Scientist: The target is an esterase from Betaproteobacteria.

Target sequence: MPDQLACNAAADRLIYLHGFRSSPASFKASLMRSCFTEAAMADRFCCPQLPMSPKASLALIDALYKPTARDVFVGSSLGGLYAHWLAERYGSRCVLLNPAIYPARKLATYIGPVKAYHDDKDLQWTENDVQELISIESVAITDPDRYLLVAATGDELIDWRDMTARYANTQQIIVEGSDHALSCFAQYLHQVLAFAGFHEALPT

Starting minibinder: HLTEAELNLLALIKIAAEYVPDLSKEEVLQMFFEGSLGEMTKFFAKMAKDNGLAPFERMFWLDTLEDSWPQFQEILAKR

Backbone model:
């Protein structure tokens, strides 16, 4: 099958990977879900709750969906690293939204309980979790044409220049200003969904 | 009794009122009511930086905002 058709061809499913301490109910995931729901394509939008462990998160995606090269991964922050890794494993396209860049060393300083801001919910971020990140964060980029980077120059947490350097040969949307949440995401949904192969989910 | 999103909203209001002198919890609640996700993201990021919090602690606050923002809007709409 010609690669030019695959670059713009319809995909089977969009699998969204949320960030650290995030959920399927997050702002960006909810916006995408609404697009798919309004287009009567809700069953092609997948966004599972990821566990704390990086490797358990990646294994969950394989177990739930058995991805193929016709699936597309979209990931935010830490979920961006996961989307990259999964795209390389399955030969899929991916979209990276303010992705985490070599996050293991930063997250090693926070080994311990991961508290919600409300009472008594303790999750654990462990040394083993950090070692799992180390094992995946240097994943190769074998075909830059399968990648779309969306990077906000105003990201307060991750320097956008680290993002563009990591993904230097990929297609990029550099958003002047904005923030780590990519709060302007609605403005870029058309471009993201078109790259991902979901023109039918585009709002009118 | 309270949902996770309600607890997260209360926690963020408490944090902002603790770190910013002269800002009451009621004023922070009004900021959530009037502000956008982007404005509140900038507010909490600046507050964390000004108070010397490490990037991971900033990540907790910013991720909670993005994660719970749709639910915050629902909570505030019932006001």

Colleague: Nothing here is measured; all structures and effects on binding are a model's predictions.

Scientist: Consider F56I, in the binder's fourth helix. Phe56 rests against target Phe20 and Tyr110, and its backbone hydrogen-bonds to Tyr110. Does the mutation raise, lower or preserve binding?

Colleague: It raises predicted binding greatly, and this mutant becomes the reference. Ile56 keeps both aromatic neighbours and also reaches target Leu107, Val114 and Trp125. A compact, branched side chain probably fits this hydrophobic pocket better than a flat ring does.

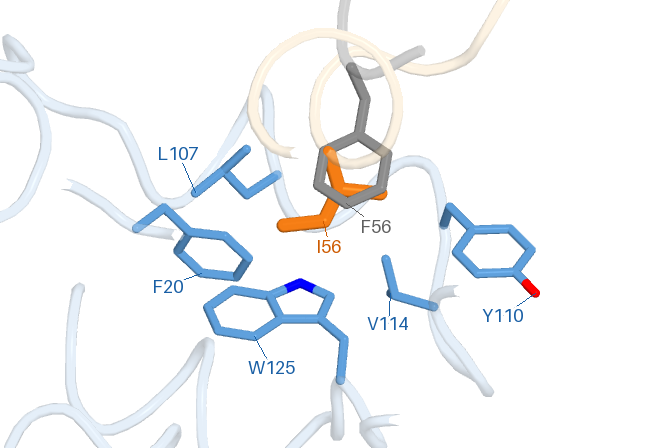
F56I, with the old side chain gray, the new one orange, and target residues including Phe20, Leu107 and Trp125 blue. Only one of the repeated predictions is pictured each time, with dashes for its possible hydrogen bonds; a bond that most other predictions lack is treated as absent in the text.

Scientist: Imagine the reference with only D63L. Asp63, on the same helix, touches target Arg21 and hydrogen-bonds to His180 and the Phe20 backbone. How would affinity compare?

Colleague: Predicted affinity is far lower, and no reliable binding arrangement emerges. Leucine is similar in size but cannot accept those hydrogen bonds, so it likely leaves polar target groups buried without a partner.

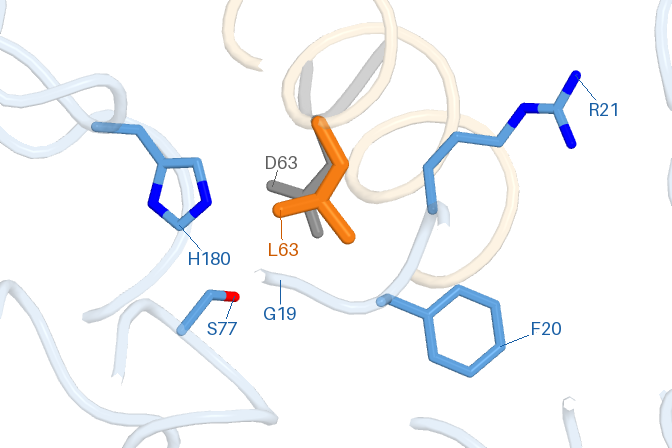
D63L overlaid on the reference pose, near target Phe20, Arg21 and His180.

Scientist: In the first helix, Asn8 hydrogen-bonds to target Arg21 and lies against Tyr117. Does N8Q help or hurt?

Colleague: Neither, by prediction, so Asn8 stays. The longer glutamine still meets target Tyr117 but loses the bond to Arg21, which suggests that this bond contributes little.

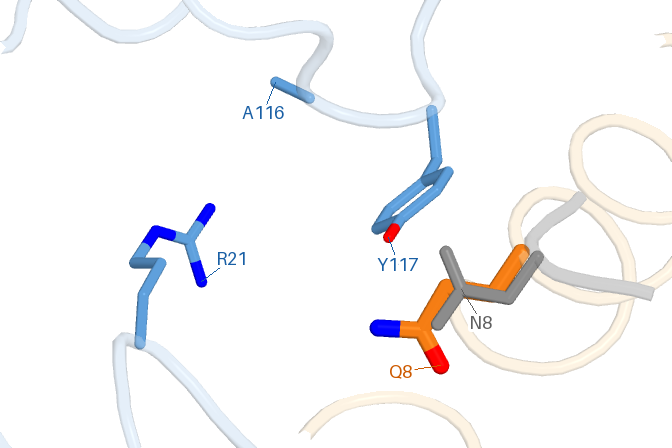
N8Q beside target Arg21, Ala116 and Tyr117.

Scientist: Glu66, in the fourth helix, forms a salt bridge with target Lys28, hydrogen-bonds to the Phe27 and Lys28 backbone, and touches Ala181. Would you expect E66Y to destabilise the complex?

Colleague: Yes, it is likely to be severely destabilised. The model cannot place this mutant with confidence. A carboxylate suits backbone amides next to a positive lysine, and a bulky, neutral tyrosine probably cannot stand in for it.

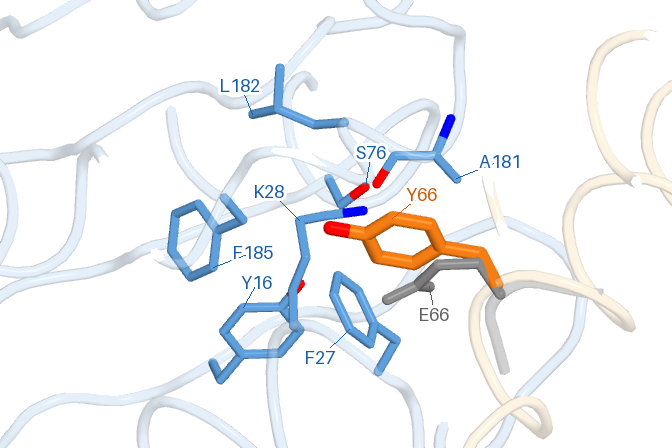
E66Y superimposed on the reference pose, with target Phe27, Lys28 and Ala181.

Scientist: Consider E66F, replacing that same glutamate at target Phe27 and Lys28. Does binding rise, fall or hold?

Colleague: It is predicted to fall sharply, again with no dependable complex. The ring fails with or without a hydroxyl, which points to the lost carboxylate, excess bulk or both.

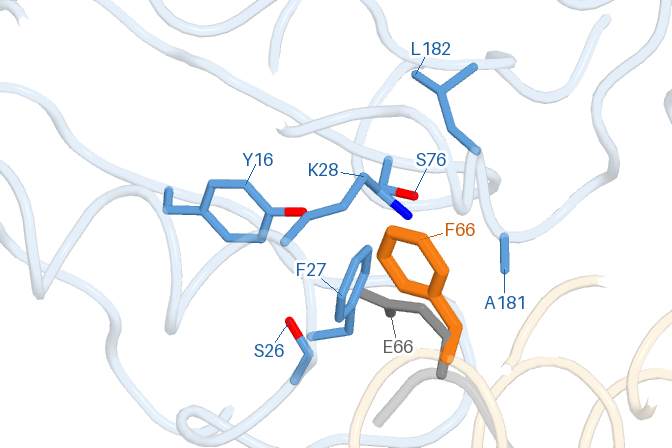
E66F on the reference pose, among target Ser26, Phe27 and Lys28.

Scientist: Imagine changing only Thr41, which sits in the third helix against target Asp179. How would the affinity of T41K compare?

Colleague: It is computed to be much lower, with the binding position left uncertain. Lysine beside aspartate might promise a salt bridge, but a spot that accommodates short threonine may have no room for so long a chain.

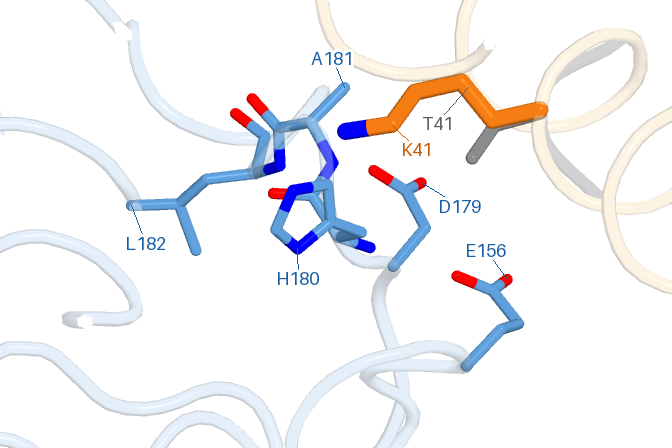
T41K overlaid on the reference pose, near target Glu156, Asp179 and His180.

Scientist: Binder Ile56 nestles among target Phe20, Leu107, Tyr110, Val114 and Trp125. Does I56W help or hurt?

Colleague: It hurts predicted binding badly. Trp56 touches target Lys106, Leu107 and Tyr110 but loses Phe20, Val114 and Trp125, so it seems too large for the pocket. The backbone hydrogen bond to Tyr110 returns without making up the loss.

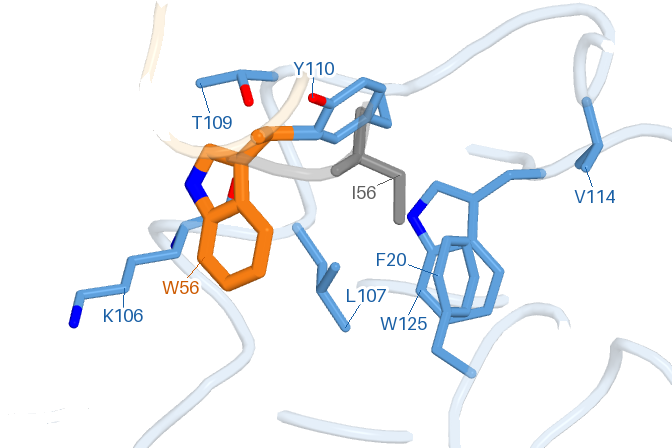
I56W with target Phe20, Lys106, Leu107, Tyr110 and Trp125.

Scientist: Met59, in the fourth helix, contacts target Phe20 and Leu157. Would you expect M59Q to destabilise the complex?

Colleague: Yes, strong destabilisation is predicted, and there is no trustworthy bound structure. Glutamine has a similar reach, but burying its amide between hydrophobic side chains probably costs hydrogen bonds to water with little in return.

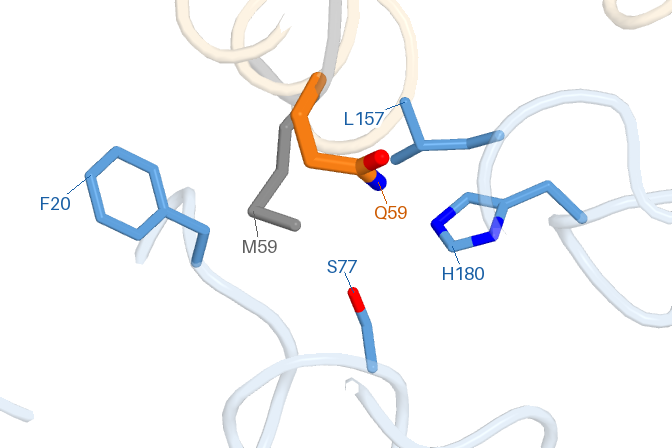
M59Q on the reference pose, beside target Phe20 and Leu157.

Scientist: Consider I56L, exchanging isoleucine for its isomer in the target pocket around Phe20 and Tyr110. Does that raise, lower or preserve binding?

Colleague: It lowers predicted binding, though less than tryptophan does. Leu56 retains target Phe20, Leu107, Val114 and Trp125 but loses Tyr110, which binder Pro55 now touches. The position of the branch seems to matter as well as hydrophobicity, and Ile56 stays.

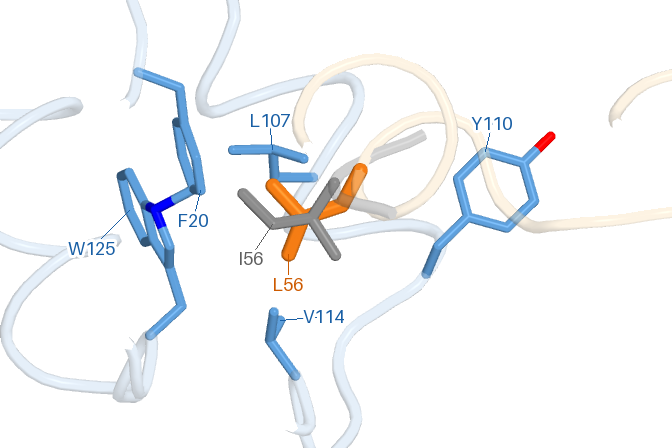
I56L among target Phe20, Leu107, Tyr110, Val114 and Trp125.

Scientist: Imagine a mutant differing only by E66L, without the glutamate that pairs with target Lys28 and the adjoining backbone. How would its affinity compare?

Colleague: Its expected affinity is far below the reference's, and it finds no convincing placement. Leucine is smaller than either ring, so bulk alone is an unlikely explanation. What all three replacements lack is the carboxylate.

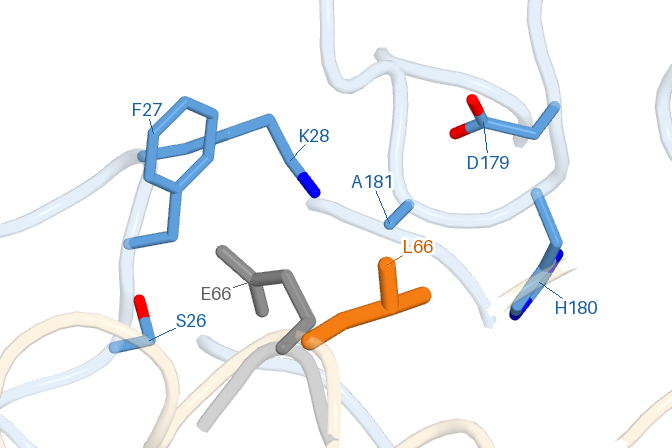
E66L superimposed on the reference pose, near target Phe27, Lys28 and Ala181.

Scientist: Phe60, in the fourth helix, lies against target Phe20, Val114 and Leu123. Does F60A help or hurt?

Colleague: It helps predicted binding, and this mutant becomes the reference. Ala60 keeps only target Phe20. Elsewhere, binder Asp67 gains a hydrogen bond to target Ser22, while binder Glu4 loses a salt bridge to target Arg21. These contacts don't readily explain the gain; perhaps the ring crowds the interface and alanine lets the helix settle.

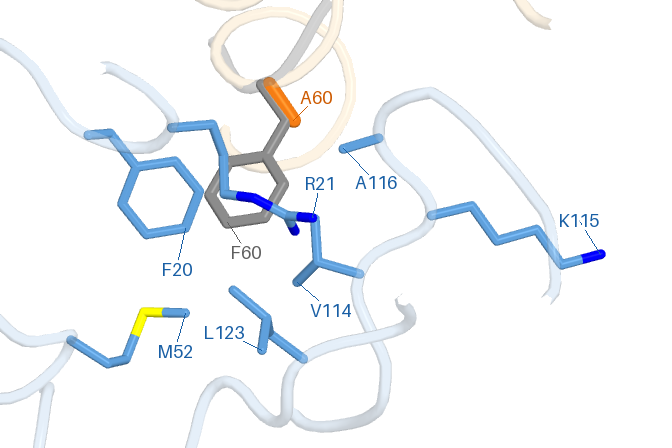
F60A with target Phe20, Arg21, Val114 and Leu123.

Scientist: Ala54, in the loop before the fourth helix, touches target Tyr110. Would you expect A54I to destabilise the complex?

Colleague: Yes, markedly so in the model, which no longer settles on a bound arrangement. There may be space for only a methyl group here, or isoleucine's branching close to the backbone may strain the loop.

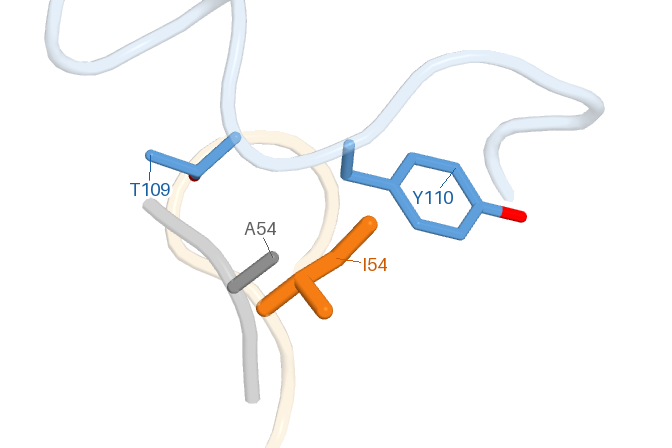
A54I overlaid on the reference pose, beside target Thr109 and Tyr110.

Scientist: Consider E57W. Glu57, early in the fourth helix, only grazes target Tyr110. Is binding raised, lowered or preserved?

Colleague: Predicted binding is lowered greatly, with no credible docking. So faint an original contact doesn't explain that. The large indole might disturb the packing around binder Ile56, but this is conjecture.

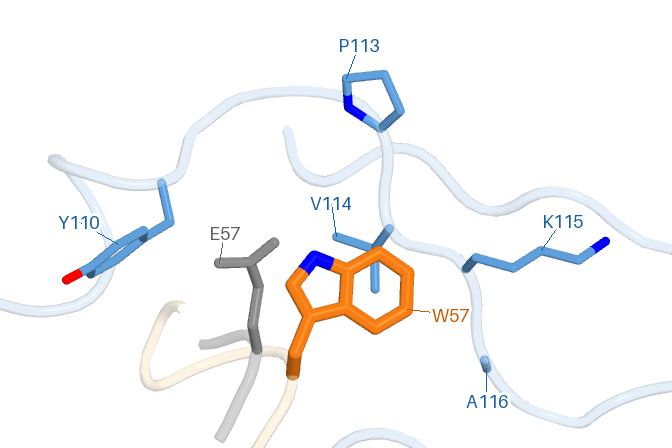
E57W near target Tyr110, Pro113 and Val114.

Scientist: Imagine the reference with just D67G. Asp67, in the fourth helix, touches and hydrogen-bonds to target Ser22 and Ser23. How would affinity compare?

Colleague: Predicted affinity is higher, making this the new reference. The Gly67 backbone hydrogen-bonds to target Ser23 and the Ser26 backbone, and binder Glu66 gains bonds to target Ser22 and Ser26. Binder Ile56 does lose target Val114. Glycine usually costs helix stability, but here it probably lets the helix lie closer to the serine-rich loop.

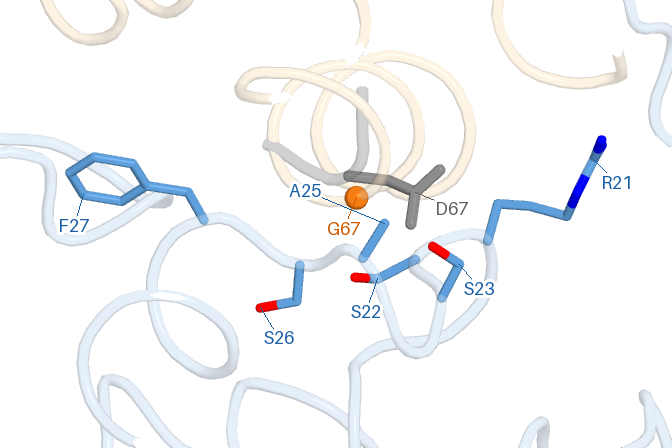
D67G alongside target Ser22, Ser23 and Ser26.

Scientist: Farther along that helix, Pro70 rests on target Ser26 and Phe27. Does P70L help or hurt?

Colleague: It hurts modelled binding a great deal, leaving no well-defined complex. Leucine normally suits a helix better, but proline's compact ring, or the bend it encourages, may be what fits this surface.

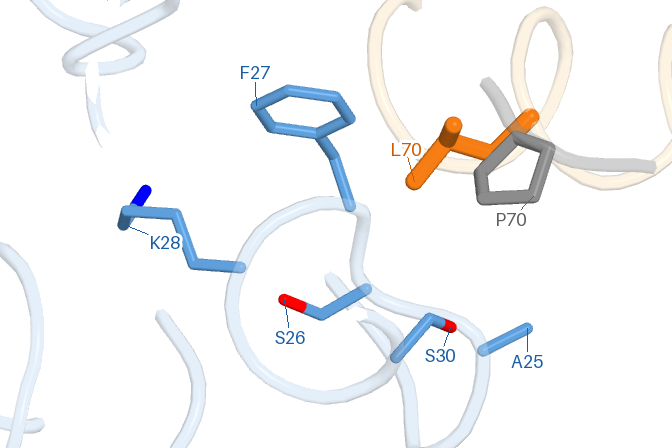
P70L on the reference pose, with target Ala25, Ser26 and Phe27.

Scientist: Which design comes out best overall?

Colleague: The one carrying F56I+F60A+D67G, which is predicted to bind far better than the start and has a confidently modelled interface.

Its sequence: HLTEAELNLLALIKIAAEYVPDLSKEEVLQMFFEGSLGEMTKFFAKMAKDNGLAPIERMAWLDTLEGSWPQFQEILAKR

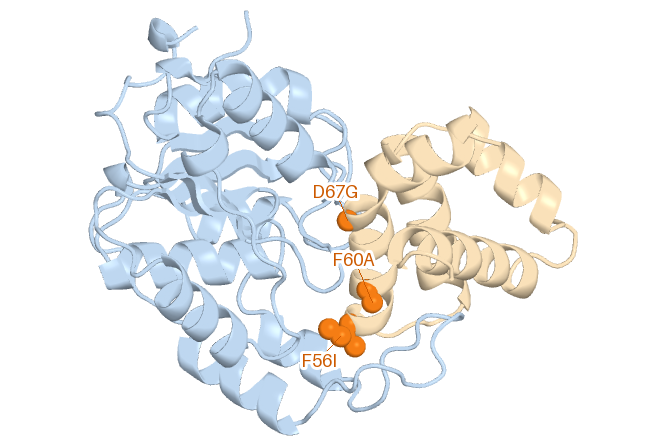
The whole final complex, with the target pale blue, the binder pale orange and the side chains that differ from the start as orange spheres.

Scientist: What does this target want from a binder?

Colleague: The predictions favour an interface carried mainly by the binder's fourth helix. Its early part needs well-fitted hydrophobic side chains: isoleucine at 56 for the target pocket of Phe20, Leu107, Tyr110 and Trp125, and methionine at 59 against target Phe20 and Leu157. Farther along, they favour carboxylates, with Asp63 bonding to target His180 and the Phe20 backbone, and Glu66 engaging target Lys28 and the neighbouring backbone.

Around these anchors, the model prefers compact binder residues: Thr41, Ala54, Ala60, Gly67 and Pro70. It argues against aromatic rings at 56, tryptophan at 57, a polar amide at 59, hydrophobic replacements at 63 or 66, and larger side chains at the compact positions. Where the helix runs close to the target's loops, trimming a side chain can improve predicted binding even when some contacts are lost.